A lone tryptophan lay at one edge of the binding site on the target, a cytoplasmic protein from Micrococcales. From it, a hydrophobic stretch of β-sheet ran to a pair of phenylalanines, and a 78-residue helical minibinder covered this surface.

Target sequence: MVSEDPLVTNPDRYSLLFENEFVRVLDYLDAPGDETSPHEHPNSVMITLTAFHRLLQSGDAEREVALPAGIATWLPAQRHAGRNVGETPTHTIFVELKGVAAGAPDAAAIGPQATIT

Starting binder: SGQLRKNHRIAAILIIALRVVLSQGMPYEAEVLRFALADLPRDDPEGREQAREAYREAARFFRERGDTRNAAELAQYD

This is the structural model for those sequences.
């Protein structure tokens, strides 16, 4: 199996902010129209630094996700690709969990748990 | 120092994540985040200034989005 690590598959979008034996913290940044190649996230918390509008794809399934800046939400382990379909940059932080908490990709999972309050 | 500011910012990010998993009743995930927080590099011997700054930044994050419950929970660590 080829690596589906975001830092390997999409090195011009994701960068490493911090890593220890328990977590890895990634920064994601793109511009309108930018795309990612398919990649896998372990279970993580996603934090939005800007409002964004993305189209996410996993296999034959798609999901549009539009979220405001300043939320933090659970991102179940998943394999996806995405495109910025909005008019502003996407800028998010991912707090990836390691070990047992990392979980395994759920084929039905596309994007965050999207509960906005 | 730039290193101290960097460490306190990572700590704040982890505290925010910890509040998310605690709010959803995810005890194993919360434990991972607590260990990650405990393992952060420290500029000061006791880490009190770094911890206070991290909790203030995390509380501000929730306050600015109108999440007064999480903001209040974090303010008690000041």
């Amino acid at each position: 199996m080829v690596s589906e690590d975001p830092l390997v598959t999409n090195p011009d979008r994701y960068s490493l902010l911090f890593e220890n034996e328990f977590v890895r913290v990634l920064d994601y940044l793109d511009a309108p129209g930018d795309e990612t190649s398919p990649h896998e996230h372990p279970n993580s918390v996603m934090i939005t630094l800007t409002a964004f509008h993305r189209l996410l794809q996993s296999g034959d399934a798609e999901r549009e996700v539009a979220l405001p800046a300043g939320i933090a939400t659970w991102l179940p382990a998943q394999r996806h690709a995405g495109r910025n379909v909005g008019e502003t940059p996407t800028h998010t932080i991912f707090v990836e969990l390691k070990g047992v908490a990392a979980g395994a990709p759920d084929a039905a999972a596309i994007g965050p748990q999207a509960t906005i309050t | 120092s730039g290193q101290l500011r960097k460490n306190h910012r990572i700590a704040a990010i982890l505290i925010i994540a910890l509040r998310v998993v605690l709010s959803q009743g995810m005890p194993y995930e919360a434990e991972v985040l607590r260990f990650a927080l405990a393992d952060l590099p420290r500029d000061d011997p006791e880490g009190r200034e770094q911890a206070r700054e991290a909790y203030r930044e995390a509380a501000r994050f929730f306050r600015e989005r109108g999440d007064t419950r999480n903001a209040a929970e974090l303010a008690q660590y000041d």

The binder's first helix crossed target V45, I47 and V95 and reached W74, while its second ran from target L97 to the loop carrying N20 and F22. All complexes were computed models, and all outcomes were predictions drawn from them, not measurements. Each step made substitutions in the working design, the best binder so far, and was compared with it. Substitutions were carried forward only where stated.

## Step 1: positions 14, 29, 33

L to W at position 14, E to V at 29 and L to W at 33 were predicted to be strongly deleterious. Binder L14 had grazed target V23, V25 and V95, while E29 and L33 had rested on target L97. The variant could not be placed reliably, perhaps because two tryptophans crowded the sheet.

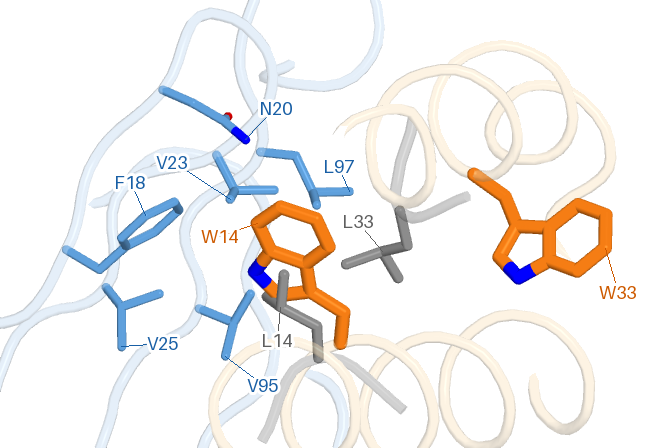
L to W at positions 14 and 33 near target F18, V95 and L97, with old side chains gray, new ones orange and target residues blue. Each close-up shows one of several predicted models, with close polar atoms joined by dashes; the text goes by what most predictions agree on, which may be fewer bonds.

## Step 2: positions 17, 39

With A to Y at position 17 and D to T at 39, the design ranked far lower. Binder A17 had sat against target V45 and V95, and D39 against target F22. No dependable pose emerged; a tyrosine ring may not have fitted where a methyl group had.

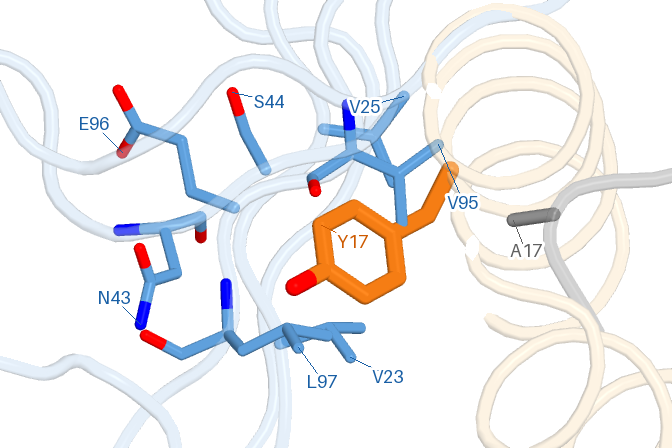
A to Y at position 17, overlaid on the earlier pose near target V23, V25 and V95.

## Step 3: positions 35, 39, 41

F to L at position 35, D to E at 39 and P to V at 41 were predicted to be neutral. Leucine preserved the contact with target F22. Glutamate reached target N20 as well as F22 but approached the like-charged E21, and some packing was lost elsewhere, so gains and losses may have cancelled.

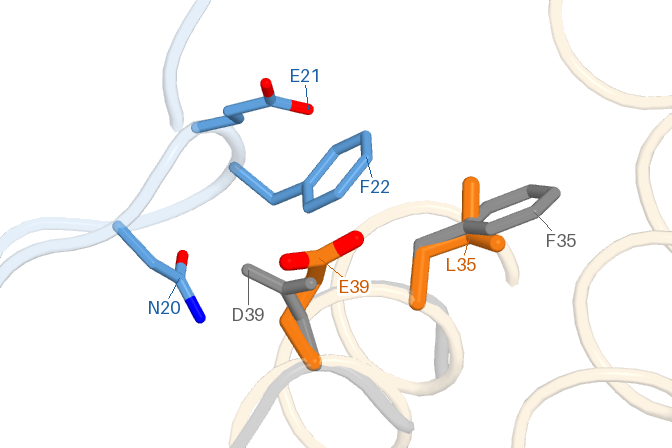
D to E at position 39 and F to L at 35, beside target N20, E21 and F22.

## Step 4: positions 35, 39

F to W at position 35 and D to H at 39 left predicted binding about the same. Both new side chains met target F22 as their predecessors had, suggesting that this loop accepted varied partners.

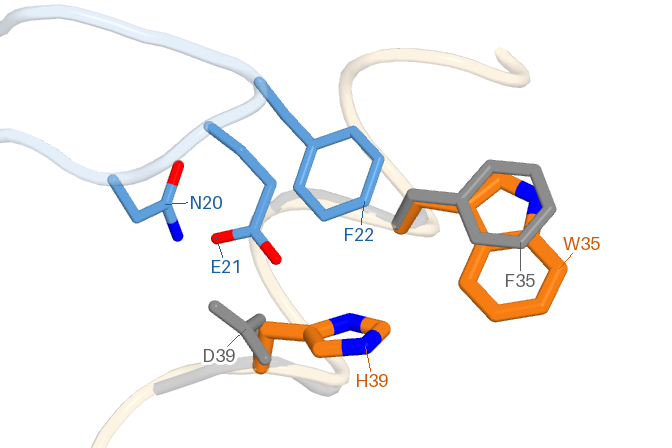
D to H at position 39 and F to W at 35, beside target N20, E21 and F22.

## Step 5: positions 17, 29, 33

A to I at position 17, E to M at 29 and L to F at 33 were predicted to weaken binding greatly. The original residues had covered target V45, V95 and L97. Although all three replacements were hydrophobic, no reliable complex resulted, possibly because they were the wrong shape.

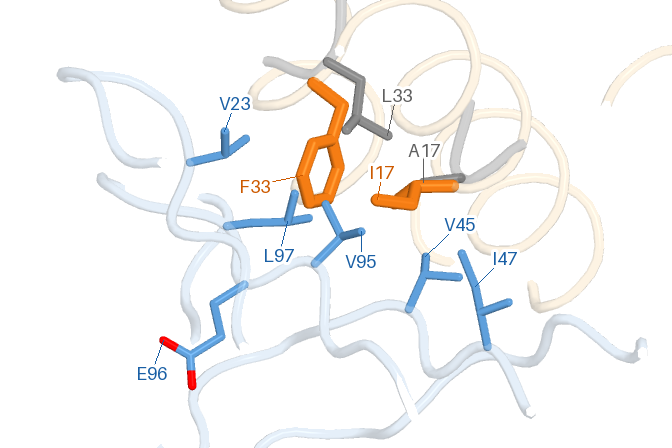
L to F at position 33 and A to I at 17, overlaid on the earlier pose near target V45, V95 and L97.

## Step 6: positions 10, 26, 61

The variant with I to E at position 10, M to A at 26 and F to L at 61 was expected to be a much weaker binder. Position 10 kept target F18 but lost L17, position 26 left target W74, and position 61 left target I47, G70 and A72. New contacts elsewhere with target F18 and W74 apparently did not compensate.

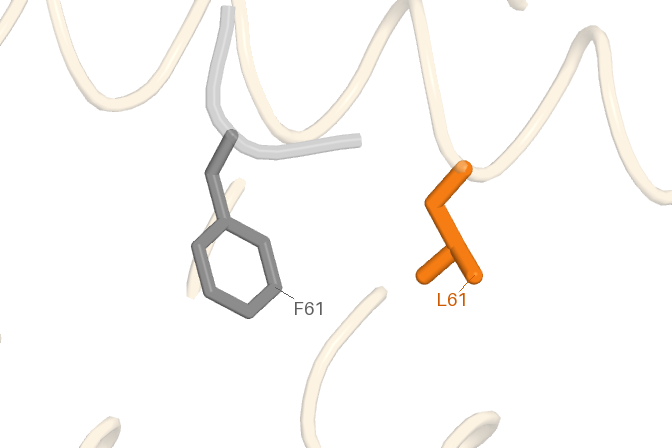
F to L at position 61, with the old binder overlaid on the new pose and no target residue close enough to draw.

## Step 7: positions 16, 17, 33

I to L at position 16, A to S at 17 and L to S at 33 ranked far lower. Positions 16 and 17 kept their partners, but binder S33 scarcely reached target L97, and binder F61 lost its packing. Placing hydroxyl groups against nonpolar side chains may have added to the cost.

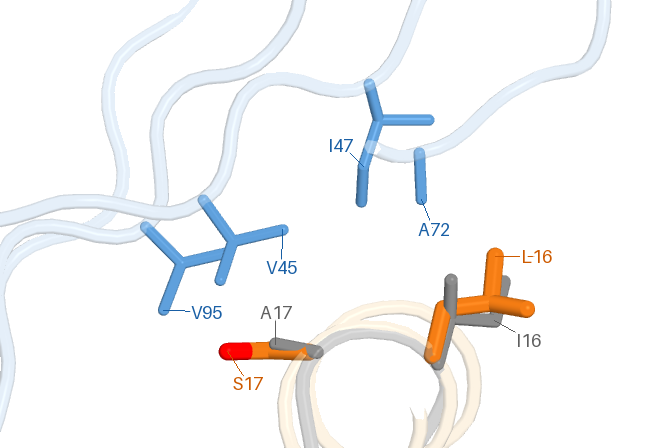
A to S at position 17 and I to L at 16, against target V45, I47, A72 and V95.

## Step 8: positions 29, 40

E to Q at position 29 and L to N at 40 were predicted to be neutral. Glutamine still lay on target L97, while asparagine gave up leucine's contact with target F18. Neither that contact nor the charge at 29 seemed essential.

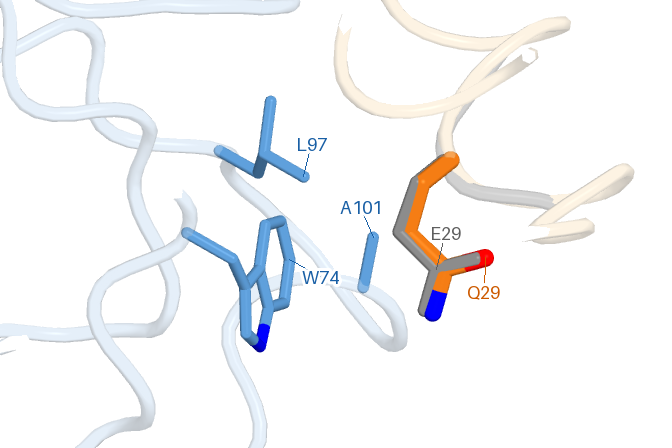
E to Q at position 29, near target W74, L97 and A101.

## Step 9: positions 17, 36

A to E at position 17 and A to L at 36 were predicted to be highly deleterious. Binder A36 had nestled against target F22 and V23, its backbone hydrogen-bonded to N20, and binder A17 had faced two valines. The model gave no trustworthy pose, plausibly because of added bulk or a buried charge.

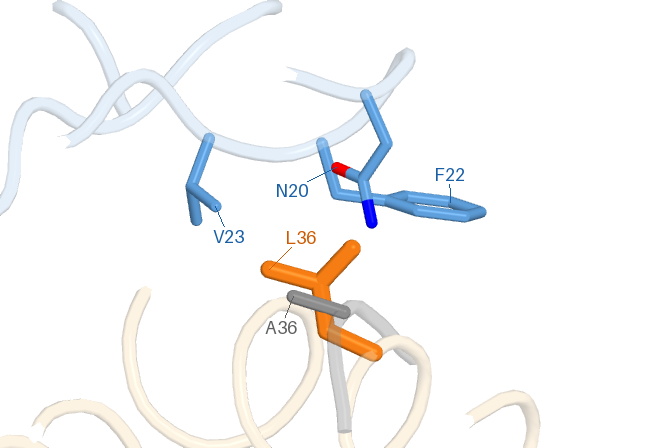
A to L at position 36, overlaid on the earlier pose beside target N20, F22 and V23.

## Step 10: positions 24, 29

With Q to S at position 24 and E to F at 29, the design ranked about level. Phenylalanine touched target W74 and A101 in addition to L97. Binder I10 lost target L17 and binder V32 lost target F22, however, which may have offset the gain.

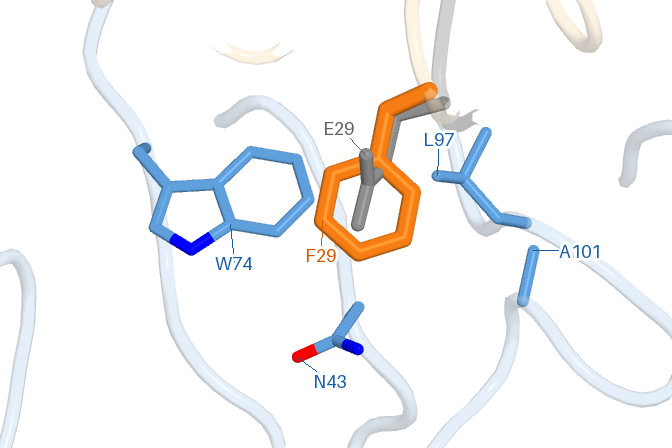
E to F at position 29, among target N43, W74, L97 and A101.

## Step 11: positions 23, 24, 35

S to G at position 23, Q to L at 24 and F to K at 35 were predicted to strengthen binding, and all three entered the working design. Glutamine had only brushed target W74, whereas leucine settled against it. That nonpolar contact was a likely contributor, though it was not tested alone. Lysine retained the contact with target F22, and position 23 had no steady partner before or after.

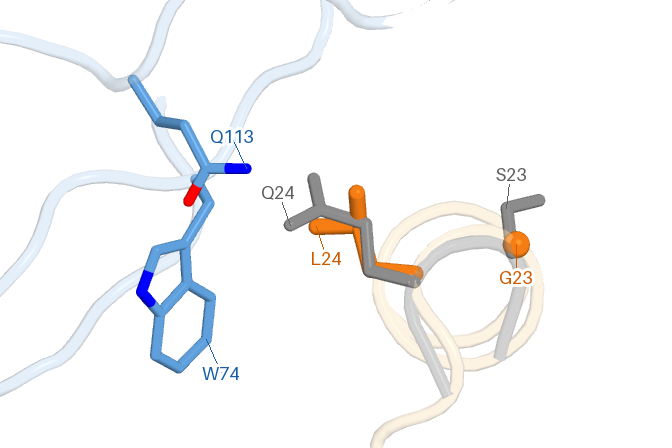
Q to L at position 24 and S to G at 23, near target W74 and Q113.

## Step 12: positions 10, 17, 61

I to N at position 10, A to L at 17 and F to L at 61 ranked far below the new working design. The old residues had covered target L17, F18, V45, V95 and the patch around I47. The variant's placement was uncertain, perhaps reflecting lost hydrophobic cover and crowding at 17.

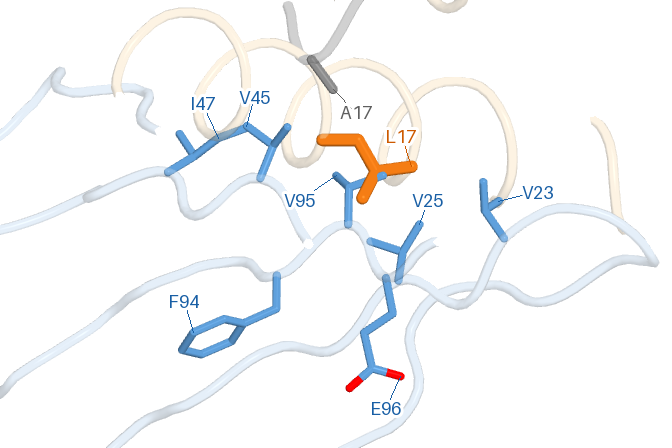
A to L at position 17, overlaid on the earlier pose near target V45, I47 and V95.

## Step 13: positions 21, 26, 61

V to I at position 21, M to W at 26 and F to S at 61 were expected to give a weaker binder. Positions 21 and 26 stayed on target W74, and isoleucine added target V45. Serine abandoned target I47, G70, I71 and A72, the most visible candidate for the decline.

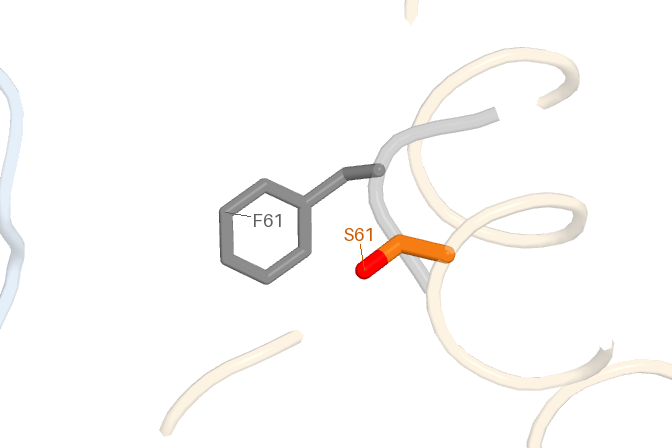
F to S at position 61, with the old binder overlaid on the new pose and no target residue near enough to show.

## Step 14: positions 17, 28, 36

A to Q at position 17, Y to I at 28 and A to P at 36 were predicted to weaken binding sharply. Binder Y28 had leaned on target V100 and A101, and both alanines had lain against the target. No credible pose remained; proline may have distorted the second helix, and glutamine may have crowded the valines.

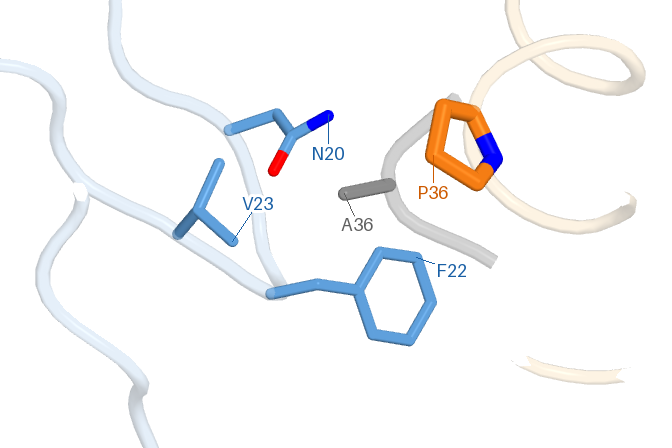
A to P at position 36, overlaid on the earlier pose beside target N20, F22 and V23.

## Step 15: positions 34, 41

R to Y at position 34 and P to I at 41 were predicted to be beneficial, and both joined the working design. Neither new residue touched the target steadily, although proline had met target F18. Binder E29 gained target W74, while contacts with target T73, V100 and A101 were lost. These shifts did not readily explain the improvement.

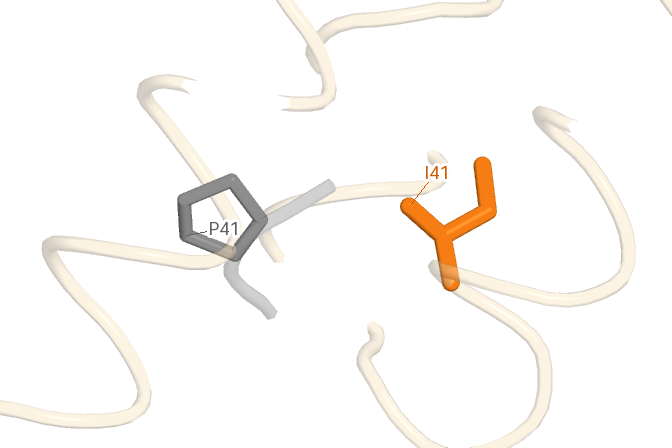
P to I at position 41, with the old binder overlaid on the new pose and no target residue within drawing range.

## Step 16: positions 20, 26, 78

V to A at position 20, M to L at 26 and D to Q at 78 ranked about the same as the working design. Alanine loosened the contact with target V45 and A72, leucine kept target W74, and position 78 stayed off the interface. A new contact between binder L24 and target I116 may have compensated.

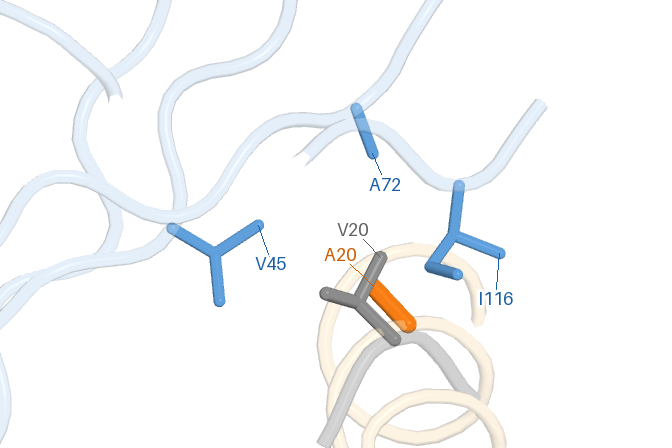
V to A at position 20, near target V45, A72 and I116.

## Step 17: positions 6, 35

K to V at position 6 and K to G at 35 were predicted to be deleterious. Position 6 lost a glancing contact with target L17, and position 35 nearly lost target F22. Among other shifts, the hydrogen bond from binder A36 to target N20 disappeared, possibly because glycine loosened the helix.

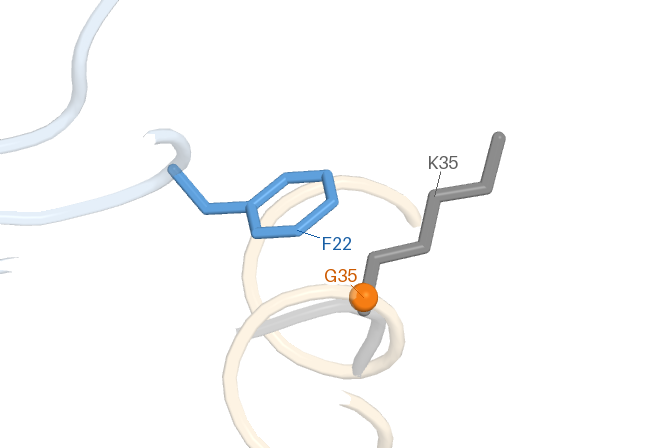
K to G at position 35, beside target F22.

## Step 18: positions 10, 14, 33

I to Y at position 10, L to T at 14 and L to M at 33 were expected to make a far weaker binder. The original residues had met target L17, F18 and L97 and skimmed the central valines. With no reliable pose, the cause remained unresolved.

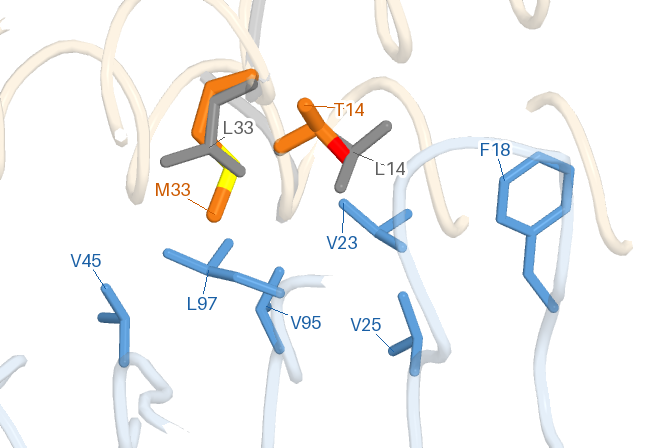
L to M at position 33 and L to T at 14, overlaid on the earlier pose near target V23, V95 and L97.

## The final design and the target's preferences

The best design came from step 15 and also carried the substitutions of step 11. It ranked far higher than the start, and its interface was modelled with confidence.

Final binder: SGQLRKNHRIAAILIIALRVVLGLGMPYEAEVLYKALADLIRDDPEGREQAREAYREAARFFRERGDTRNAAELAQYD

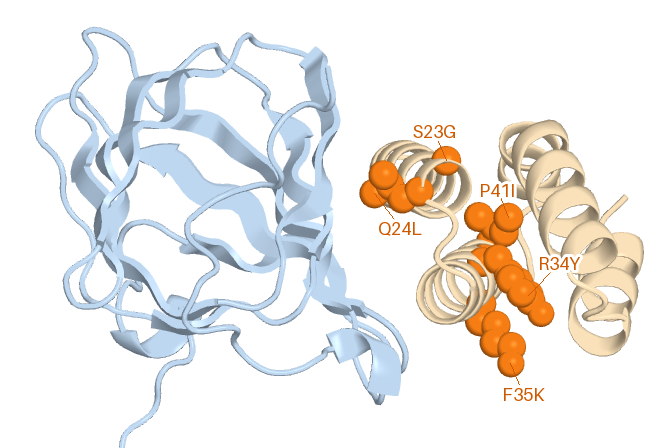
The final complex, with the target pale blue, the binder pale orange and side chains that differ from the start as orange spheres.

The predictions favored a close-fitting nonpolar face: binder I10, I13, I16, A17 and V20 across the sheet, V21, L24 and M26 around target W74, and L33 on target L97. They favored alanine at 17 and at 36, whose backbone bonded to target N20. Every variant that replaced binder I10, L14, A17, L33 or A36 ranked far lower, though always with other substitutions present. Variants replacing F61 also ranked lower, although that residue made no steady contact in the final model.

Binder positions 29, 35 and 39 accepted both charged and aromatic side chains, and extra contacts alone did not ensure a higher rank. The predictions disfavored combinations with bulk at 17 or 36, polar groups on the central hydrophobic face, or glycine or proline in the helix opposite target F22.